The target was a type-2 ice-structuring protein-like sequence from a percomorph fish (Percomorphaceae), possibly one domain of the full protein. Its site combined a loop, the strand that followed it and one face of a neighbouring helix, with further contacts on a greasy helix near the N-terminus. The binder was a helical minibinder of 74 residues. All structures and binding outcomes here were predicted by computation, and none was measured.

Target sequence: MLSVSLLVCALLALSNAQSDDNISANETIIAPIGVEPIVKLAGTNCPLNWVLYQGRCFLFVPTQMHWAKAQENCLKQKGTLASIHNLDEYQFIQQLTTAEHLQTWVGGSDCQEEGLWFWIDSTHYDYNLWCPGQPDNSLDQCCLQINTGGGKCWDDVPCKSLNPSICVMPAN

Starting binder: SPKEDLKIFLEQLLNVLENGAGKPPEAVLNMLQNFYKMVQKVKPEDIGDILSPEAQKRLLKIVEKFMEEIEKEQ

This is the structural model for those sequences.
Amino acid sequence: MLSVSLLVCALLALSNAQSDDNISANETIIAPIGVEPIVKLAGTNCPLNWVLYQGRCFLFVPTQMHWAKAQENCLKQKGTLASIHNLDEYQFIQQLTTAEHLQTWVGGSDCQEEGLWFWIDSTHYDYNLWCPGQPDNSLDQCCLQINTGGGKCWDDVPCKSLNPSICVMPAN
Amino acid sequence: SPKEDLKIFLEQLLNVLENGAGKPPEAVLNMLQNFYKMVQKVKPEDIGDILSPEAQKRLLKIVEKFMEEIEKEQ
Repeated sequence: MLSVSLLVCALLALSNAQSDDNISANETIIAPIGVEPIVKLAGTNCPLNWVLYQGRCFLFVPTQMHWAKAQENCLKQKGTLASIHNLDEYQFIQQLTTAEHLQTWVGGSDCQEEGLWFWIDSTHYDYNLWCPGQPDNSLDQCCLQINTGGGKCWDDVPCKSLNPSICVMPAN
Repeated sequence: SPKEDLKIFLEQLLNVLENGAGKPPEAVLNMLQNFYKMVQKVKPEDIGDILSPEAQKRLLKIVEKFMEEIEKEQ
């Protein structure tokens, strides 16, 4: 018990020591007039089990489900299946999918019209990392899976496949 | 369960710290704060199973890596 708490405190102390190199970044968060800097910083908090990344909270759900059930599960927890908008965000999300980077559901689909990809959270579909040859025109494969194969890239797969999932919601 | 939740979260924390070049400092701080709170919800006898010798080695390597980076500032 005490050794775990001390180690956590040591890691927190080390993180704070490194943050003094970024004092100017912290000052740029503070708005000049009538701004609520504490509210914005408080809005970066996530509930227990959820992981904060740049204003959003992410949850890895290890239970294998088909895509629609994974989305329903995320909704019950006040989120949606996750959207991904750049390489740094994808790499962060991958760290949540265990050390093996398990094949995992995210919120992309082109089930409404082949070739037109949407994020279920209604954010702009502005990034992808398709595996070579993907997405293909295979029938019944319209749901987005990450961490595919050795390249850990994106694939369109049957929505009834069983995968763990990543949920996302805005941070408070 | 609190024990399983903590086990999963520790693995995610270790992954982030081990691979976190260019890390977002607020994300790491929030994870550490939540880890501390989650430890408080787990029985002391279960902590040993979660903080295995392998997990302790990984944490120590992370601390050593941070200390080496601080020392290069001389």

In the starting model, the binder's first helix lay against target Asn49, Phe92, Gln95 and Leu96, and the loop after it met Tyr53. Its second helix ran along target Leu48, Val51 and Leu52. Parts of the second and fourth helices also reached the target's N-terminal helix.

## Mutant 1: Glu26

Changing glutamate 26 to isoleucine lowered the predicted affinity. In the binder's second helix, Glu26 had rested against target Leu52, whereas the mutant could not be placed reliably on the target. Isoleucine might seem a natural partner for leucine, but it is shorter than glutamate and branches close to the backbone. The position may have needed a flexible chain that could lie along Leu52 with its polar tip in water. The starting design remained the running best.

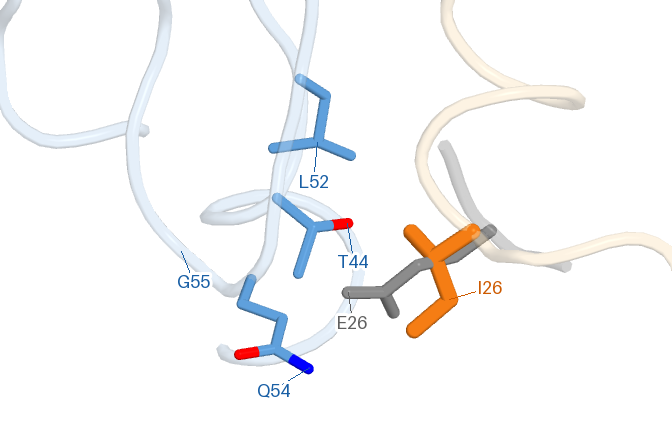
Glutamate 26 to isoleucine, overlaid on the earlier pose near target Thr44, Leu52 and Gln54, with the old side chain gray, the new one orange and target residues blue. Here and below, any dashes link polar atoms that lie close in one sampled model; the text follows the consensus of the predictions, so the two can differ.

## Mutant 2: Leu29

With leucine 29 changed to aspartate, the modelled interface improved. This residue in the binder's second helix had only grazed target Leu12, and the aspartate found no consistent partner. The binder shifted, however, and gained hydrogen bonds elsewhere, from its Asp5 to target Asn49 and from its Asn34 to the backbone of target Cys46. The benefit was probably indirect, with a charge in place of a little-used hydrophobic group favoring a better seating on the target loop. This mutant became the running best.

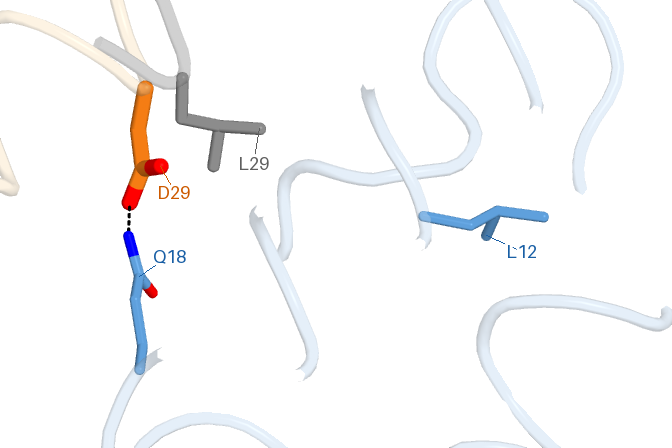
Leucine 29 to aspartate, shown with target Leu12 and Gln18.

## Mutant 3: Lys37

A large predicted loss followed the change of lysine 37 to proline. Binder Lys37 had formed a salt bridge with target Glu36 and leaned on target Leu48, but the mutant had no dependable bound arrangement. Proline offers neither the charge nor the reach of lysine, and its backbone cannot donate a helical hydrogen bond, so it probably also distorted the second helix. The change was dropped.

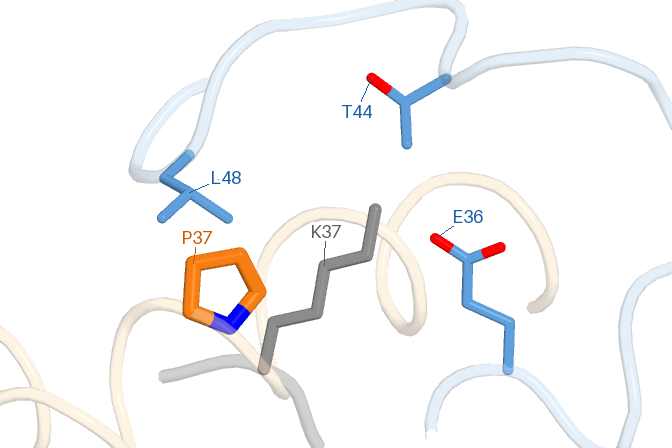
Lysine 37 to proline, overlaid on the earlier pose with target Glu36, Thr44 and Leu48.

## Mutant 4: Asp29

Changing aspartate 29 to serine made the modelled interface deteriorate sharply. Binder Asp29 had no persistent contact with the target, yet with serine there the placement of the whole binder became uncertain. The contacts did not explain this, although it suggested that removing the original leucine had not been enough on its own. Aspartate stayed.

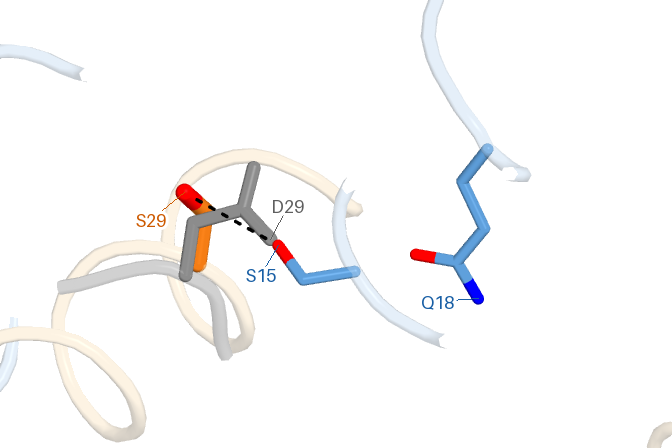
Aspartate 29 to serine, shown with target Ser15 and Gln18.

## Mutant 5: Phe66

Predicted affinity was essentially unchanged when phenylalanine 66 became histidine. From the binder's fourth helix, Phe66 had touched target Leu14, and the histidine kept that contact while adding Ala17. A smaller, more polar ring apparently served equally well, and the extra contact brought no evident benefit. The running best kept phenylalanine.

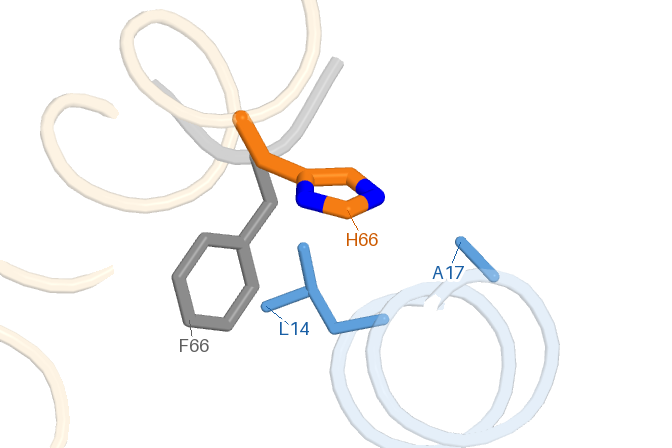
Phenylalanine 66 to histidine, shown with target Leu14 and Ala17.

## Mutant 6: Pro24

Proline 24 to histidine gave a large predicted gain. Both residues, in the loop between the binder's first two helices, lay against target Tyr53 and Phe92, although the binder moved with the change. Histidine's flat ring may have fitted these aromatic side chains better, and removing proline may have let the loop relax. Since the partners were the same, the contacts alone could not account for the size of the effect. The mutant, carrying Asp29 and His24, became the running best.

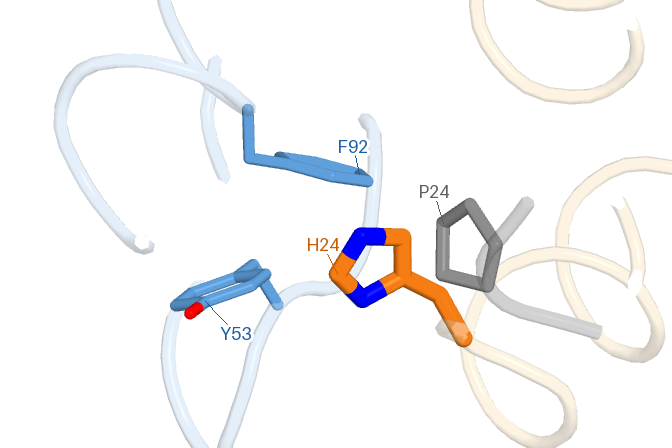
Proline 24 to histidine, shown with target Tyr53 and Phe92.

## Mutant 7: Asp5

The modelled interface deteriorated on changing aspartate 5 to leucine. Before and after, this residue near the start of the binder's first helix sat against target Asn49. Leucine thus kept the contact but could not accept a hydrogen bond from the asparagine amide, as Asp5 had in an earlier model. A polar partner seemed to suit this spot better, and the change was not kept.

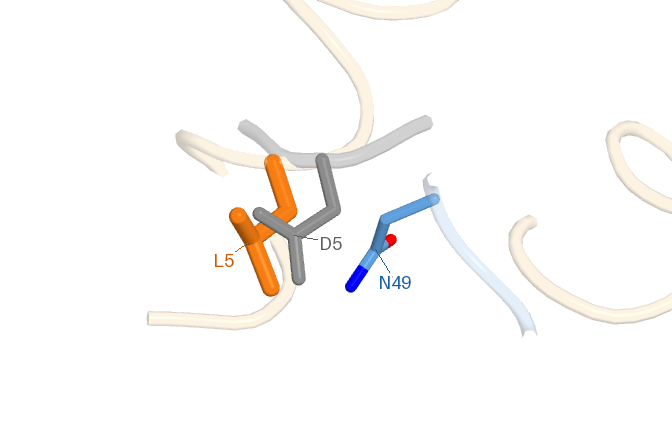
Aspartate 5 to leucine, shown with target Asn49.

## Mutant 8: Phe66

Changing phenylalanine 66 to tyrosine produced neither a predicted gain nor a loss. In the running best, binder Phe66 now touched target Val4 rather than Leu14. The mutant sat differently, and its tyrosine had no lasting target contact. Together with the histidine result, this suggested that the position contributed little to the interface. Phenylalanine was retained.

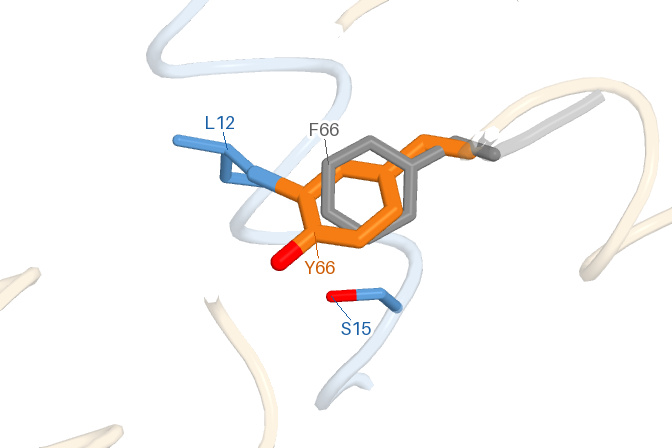
Phenylalanine 66 to tyrosine near target Leu12 and Ser15, with the old binder overlaid on the new pose.

## Mutant 9: Phe9

Predicted affinity was much lower with phenylalanine 9 changed to valine. The ring had extended from the binder's first helix to target Asn49 and Val51, whereas valine only just reached Asn49. The binder shifted, and its Asn34 traded a hydrogen bond with the backbone of target Cys46 for one with the backbone of Trp50. The small side chain probably left a gap that this rearrangement could not make up for. The running best was unchanged.

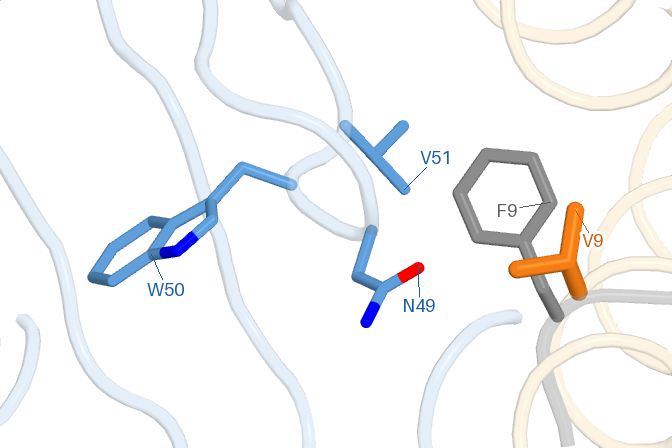
Phenylalanine 9 to valine, shown with target Asn49, Trp50 and Val51.

## Mutant 10: Ile70

Isoleucine 70 to glutamine left the modelled interface about as good as before. Neither side chain, near the end of the binder's fourth helix, made regular contact with the target, although the binder's position shifted. Exchanging a hydrophobic residue for a polar one this far from the main contacts seemed to matter little. The change was not carried forward.

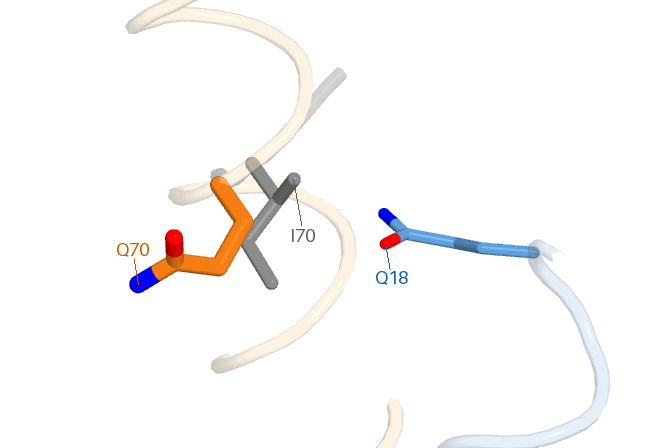
Isoleucine 70 to glutamine near target Gln18, with the old binder overlaid on the new pose.

## Mutant 11: Asp29

When aspartate 29 was changed to glutamine, predicted affinity held steady. In the running best, binder Asp29 formed a salt bridge with target Lys40. Glutamine gave this up and merely brushed target Leu41 as the binder moved. Negative charge was therefore apparently dispensable, at least with His24 present. Polarity alone did not explain the position either, since serine had fared badly in the earlier background. Aspartate was kept.

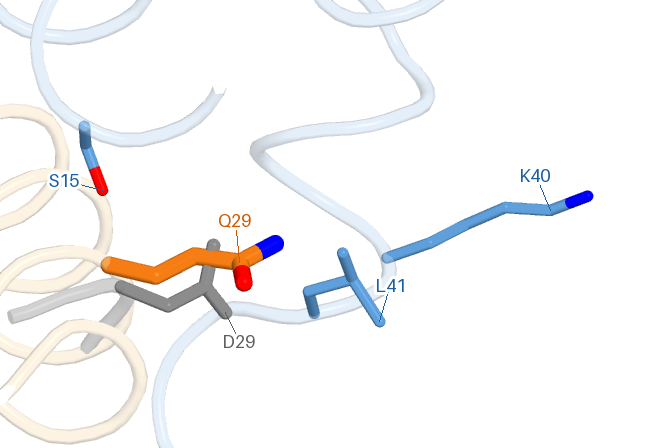
Aspartate 29 to glutamine, shown with target Ser15, Lys40 and Leu41.

## Mutant 12: Leu59

No clear predicted gain or loss came from changing leucine 59 to valine. Both residues, in the binder's fourth helix, rested on target Leu11. The shorter hydrophobic side chain was seemingly enough for this contact, which suggested a forgiving fit. Leucine remained in the running best.

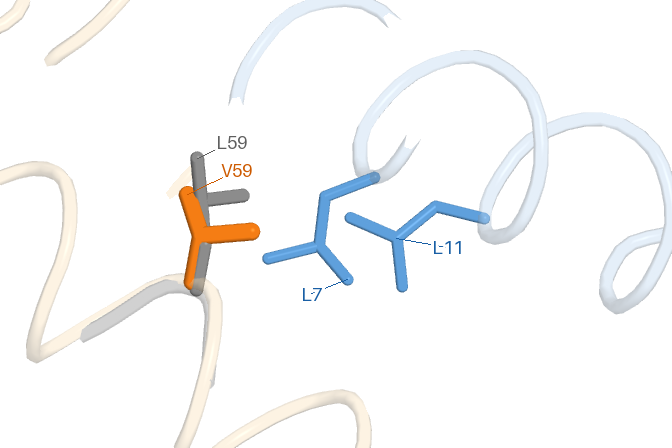
Leucine 59 to valine near target Leu7 and Leu11, with the old binder overlaid on the new pose.

## Mutant 13: Leu13

Changing leucine 13 to tyrosine brought a large predicted loss. Binder Leu13 had no stable contact with the target, yet the mutant yielded no convincing bound model, so lost contacts were not the explanation. The leucine may have helped hold the binder's helices together, in which case a bulkier ring with a hydroxyl could have displaced the first helix and its interface residues. The change was discarded.

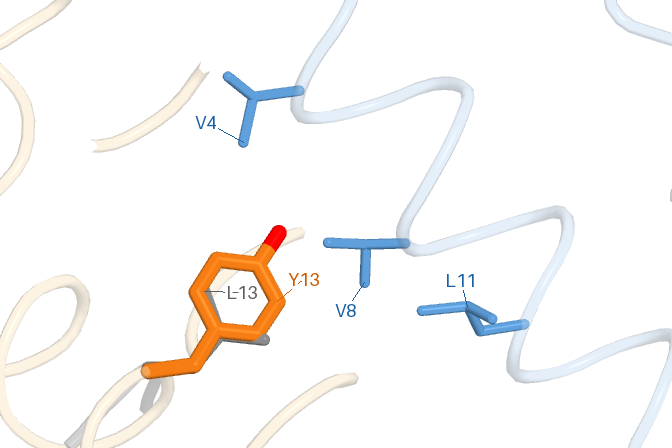
Leucine 13 to tyrosine, shown with target Val4, Val8 and Leu11.

## Mutant 14: Asn19

Asparagine 19 to tryptophan raised the predicted affinity. At the end of the binder's first helix, Asn19 had touched only target Gln95, while tryptophan spread across Gln91, Phe92 and Gln95. The binder also resettled: its Val16 gained contact with Gln95, and its His24 left Phe92 and formed a hydrogen bond with target Asp88. The broad indole ring probably suited a helix face made of an aromatic ring and two long glutamine side chains, and the neighbouring adjustments may have helped. This mutant became the running best.

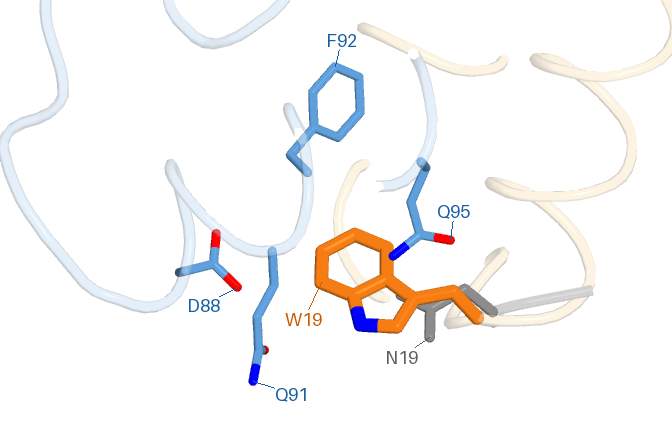
Asparagine 19 to tryptophan, shown with target Asp88, Gln91, Phe92 and Gln95.

## Mutant 15: Asn15

The modelled interface deteriorated greatly after asparagine 15 was changed to aspartate. In the binder's first helix, Asn15 had lain against target Gln95 and hydrogen-bonded to its backbone, but the mutant's position on the target was uncertain. The two side chains are nearly the same shape, yet only asparagine can donate a hydrogen bond to a backbone carbonyl. Aspartate probably set a negative charge against that oxygen instead. Asparagine stayed.

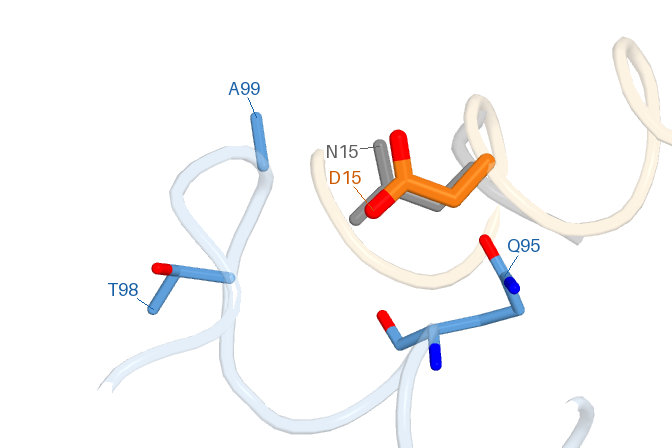
Asparagine 15 to aspartate, overlaid on the earlier pose with target Gln95, Thr98 and Ala99.

## Mutant 16: Leu32

Changing leucine 32 to phenylalanine made no appreciable difference to predicted affinity. In the running best, this residue of the binder's second helix no longer had a consistent target partner. Phenylalanine reached target Leu6 as the binder shifted, but this extra contact with the N-terminal helix appeared to add little. The change was not kept.

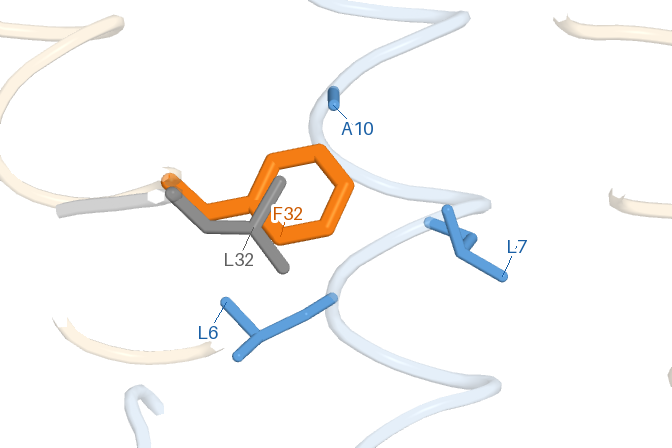
Leucine 32 to phenylalanine near target Leu6, Leu7 and Ala10, with the old binder overlaid on the new pose.

## The final design

The best design overall was mutant 14, which combined leucine 29 to aspartate, proline 24 to histidine and asparagine 19 to tryptophan. It showed a large predicted gain over the starting binder, and its interface was modelled with confidence.

Final binder: SPKEDLKIFLEQLLNVLEWGAGKHPEAVDNMLQNFYKMVQKVKPEDIGDILSPEAQKRLLKIVEKFMEEIEKEQ

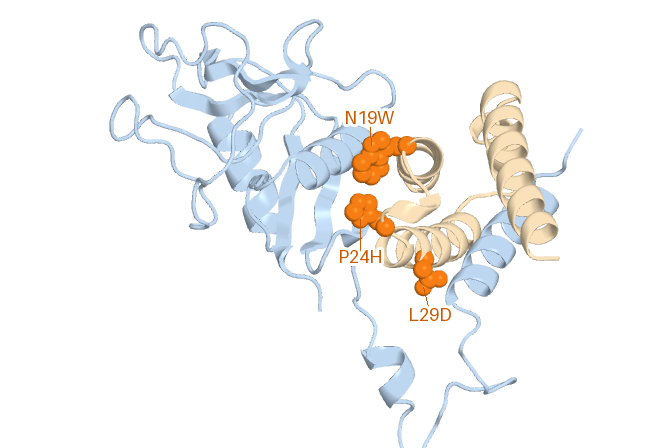
The whole final complex, with the target pale blue, the binder pale orange and the side chains that differ from the start shown as orange spheres.

## What the predictions favored

The predictions favored a binder that covered two neighbouring patches. On the target helix from Asp88 to Leu96, they favored a broad aromatic residue at binder position 19, over Gln91, Phe92 and Gln95. They also favored histidine at binder position 24, against target Tyr53 and within hydrogen-bonding reach of Asp88, and a neutral hydrogen-bond donor at position 15 for the Gln95 backbone. Binder Gln12 and Val16 completed this patch, though neither was varied.

Along the target loop and strand from Cys46 to Leu52, the models preferred a polar aspartate at binder position 5 and a large ring at position 9, both beside Asn49. Long, flexible, charged side chains suited positions 26 and 37, against target Leu52 and Leu48, while binder Asn34 bonded to the Cys46 backbone. At binder position 29, aspartate did better than leucine or serine and was matched by glutamine, for reasons the contacts left open.

Changes at binder positions 32, 59, 66 and 70, on the side toward the target's N-terminal helix, offered no predicted benefit. The changes to avoid were proline within the second helix, a negative charge at position 15, a small side chain at 9, serine at 29, tyrosine at 13, and aliphatic replacements for the acids at 5 and 26.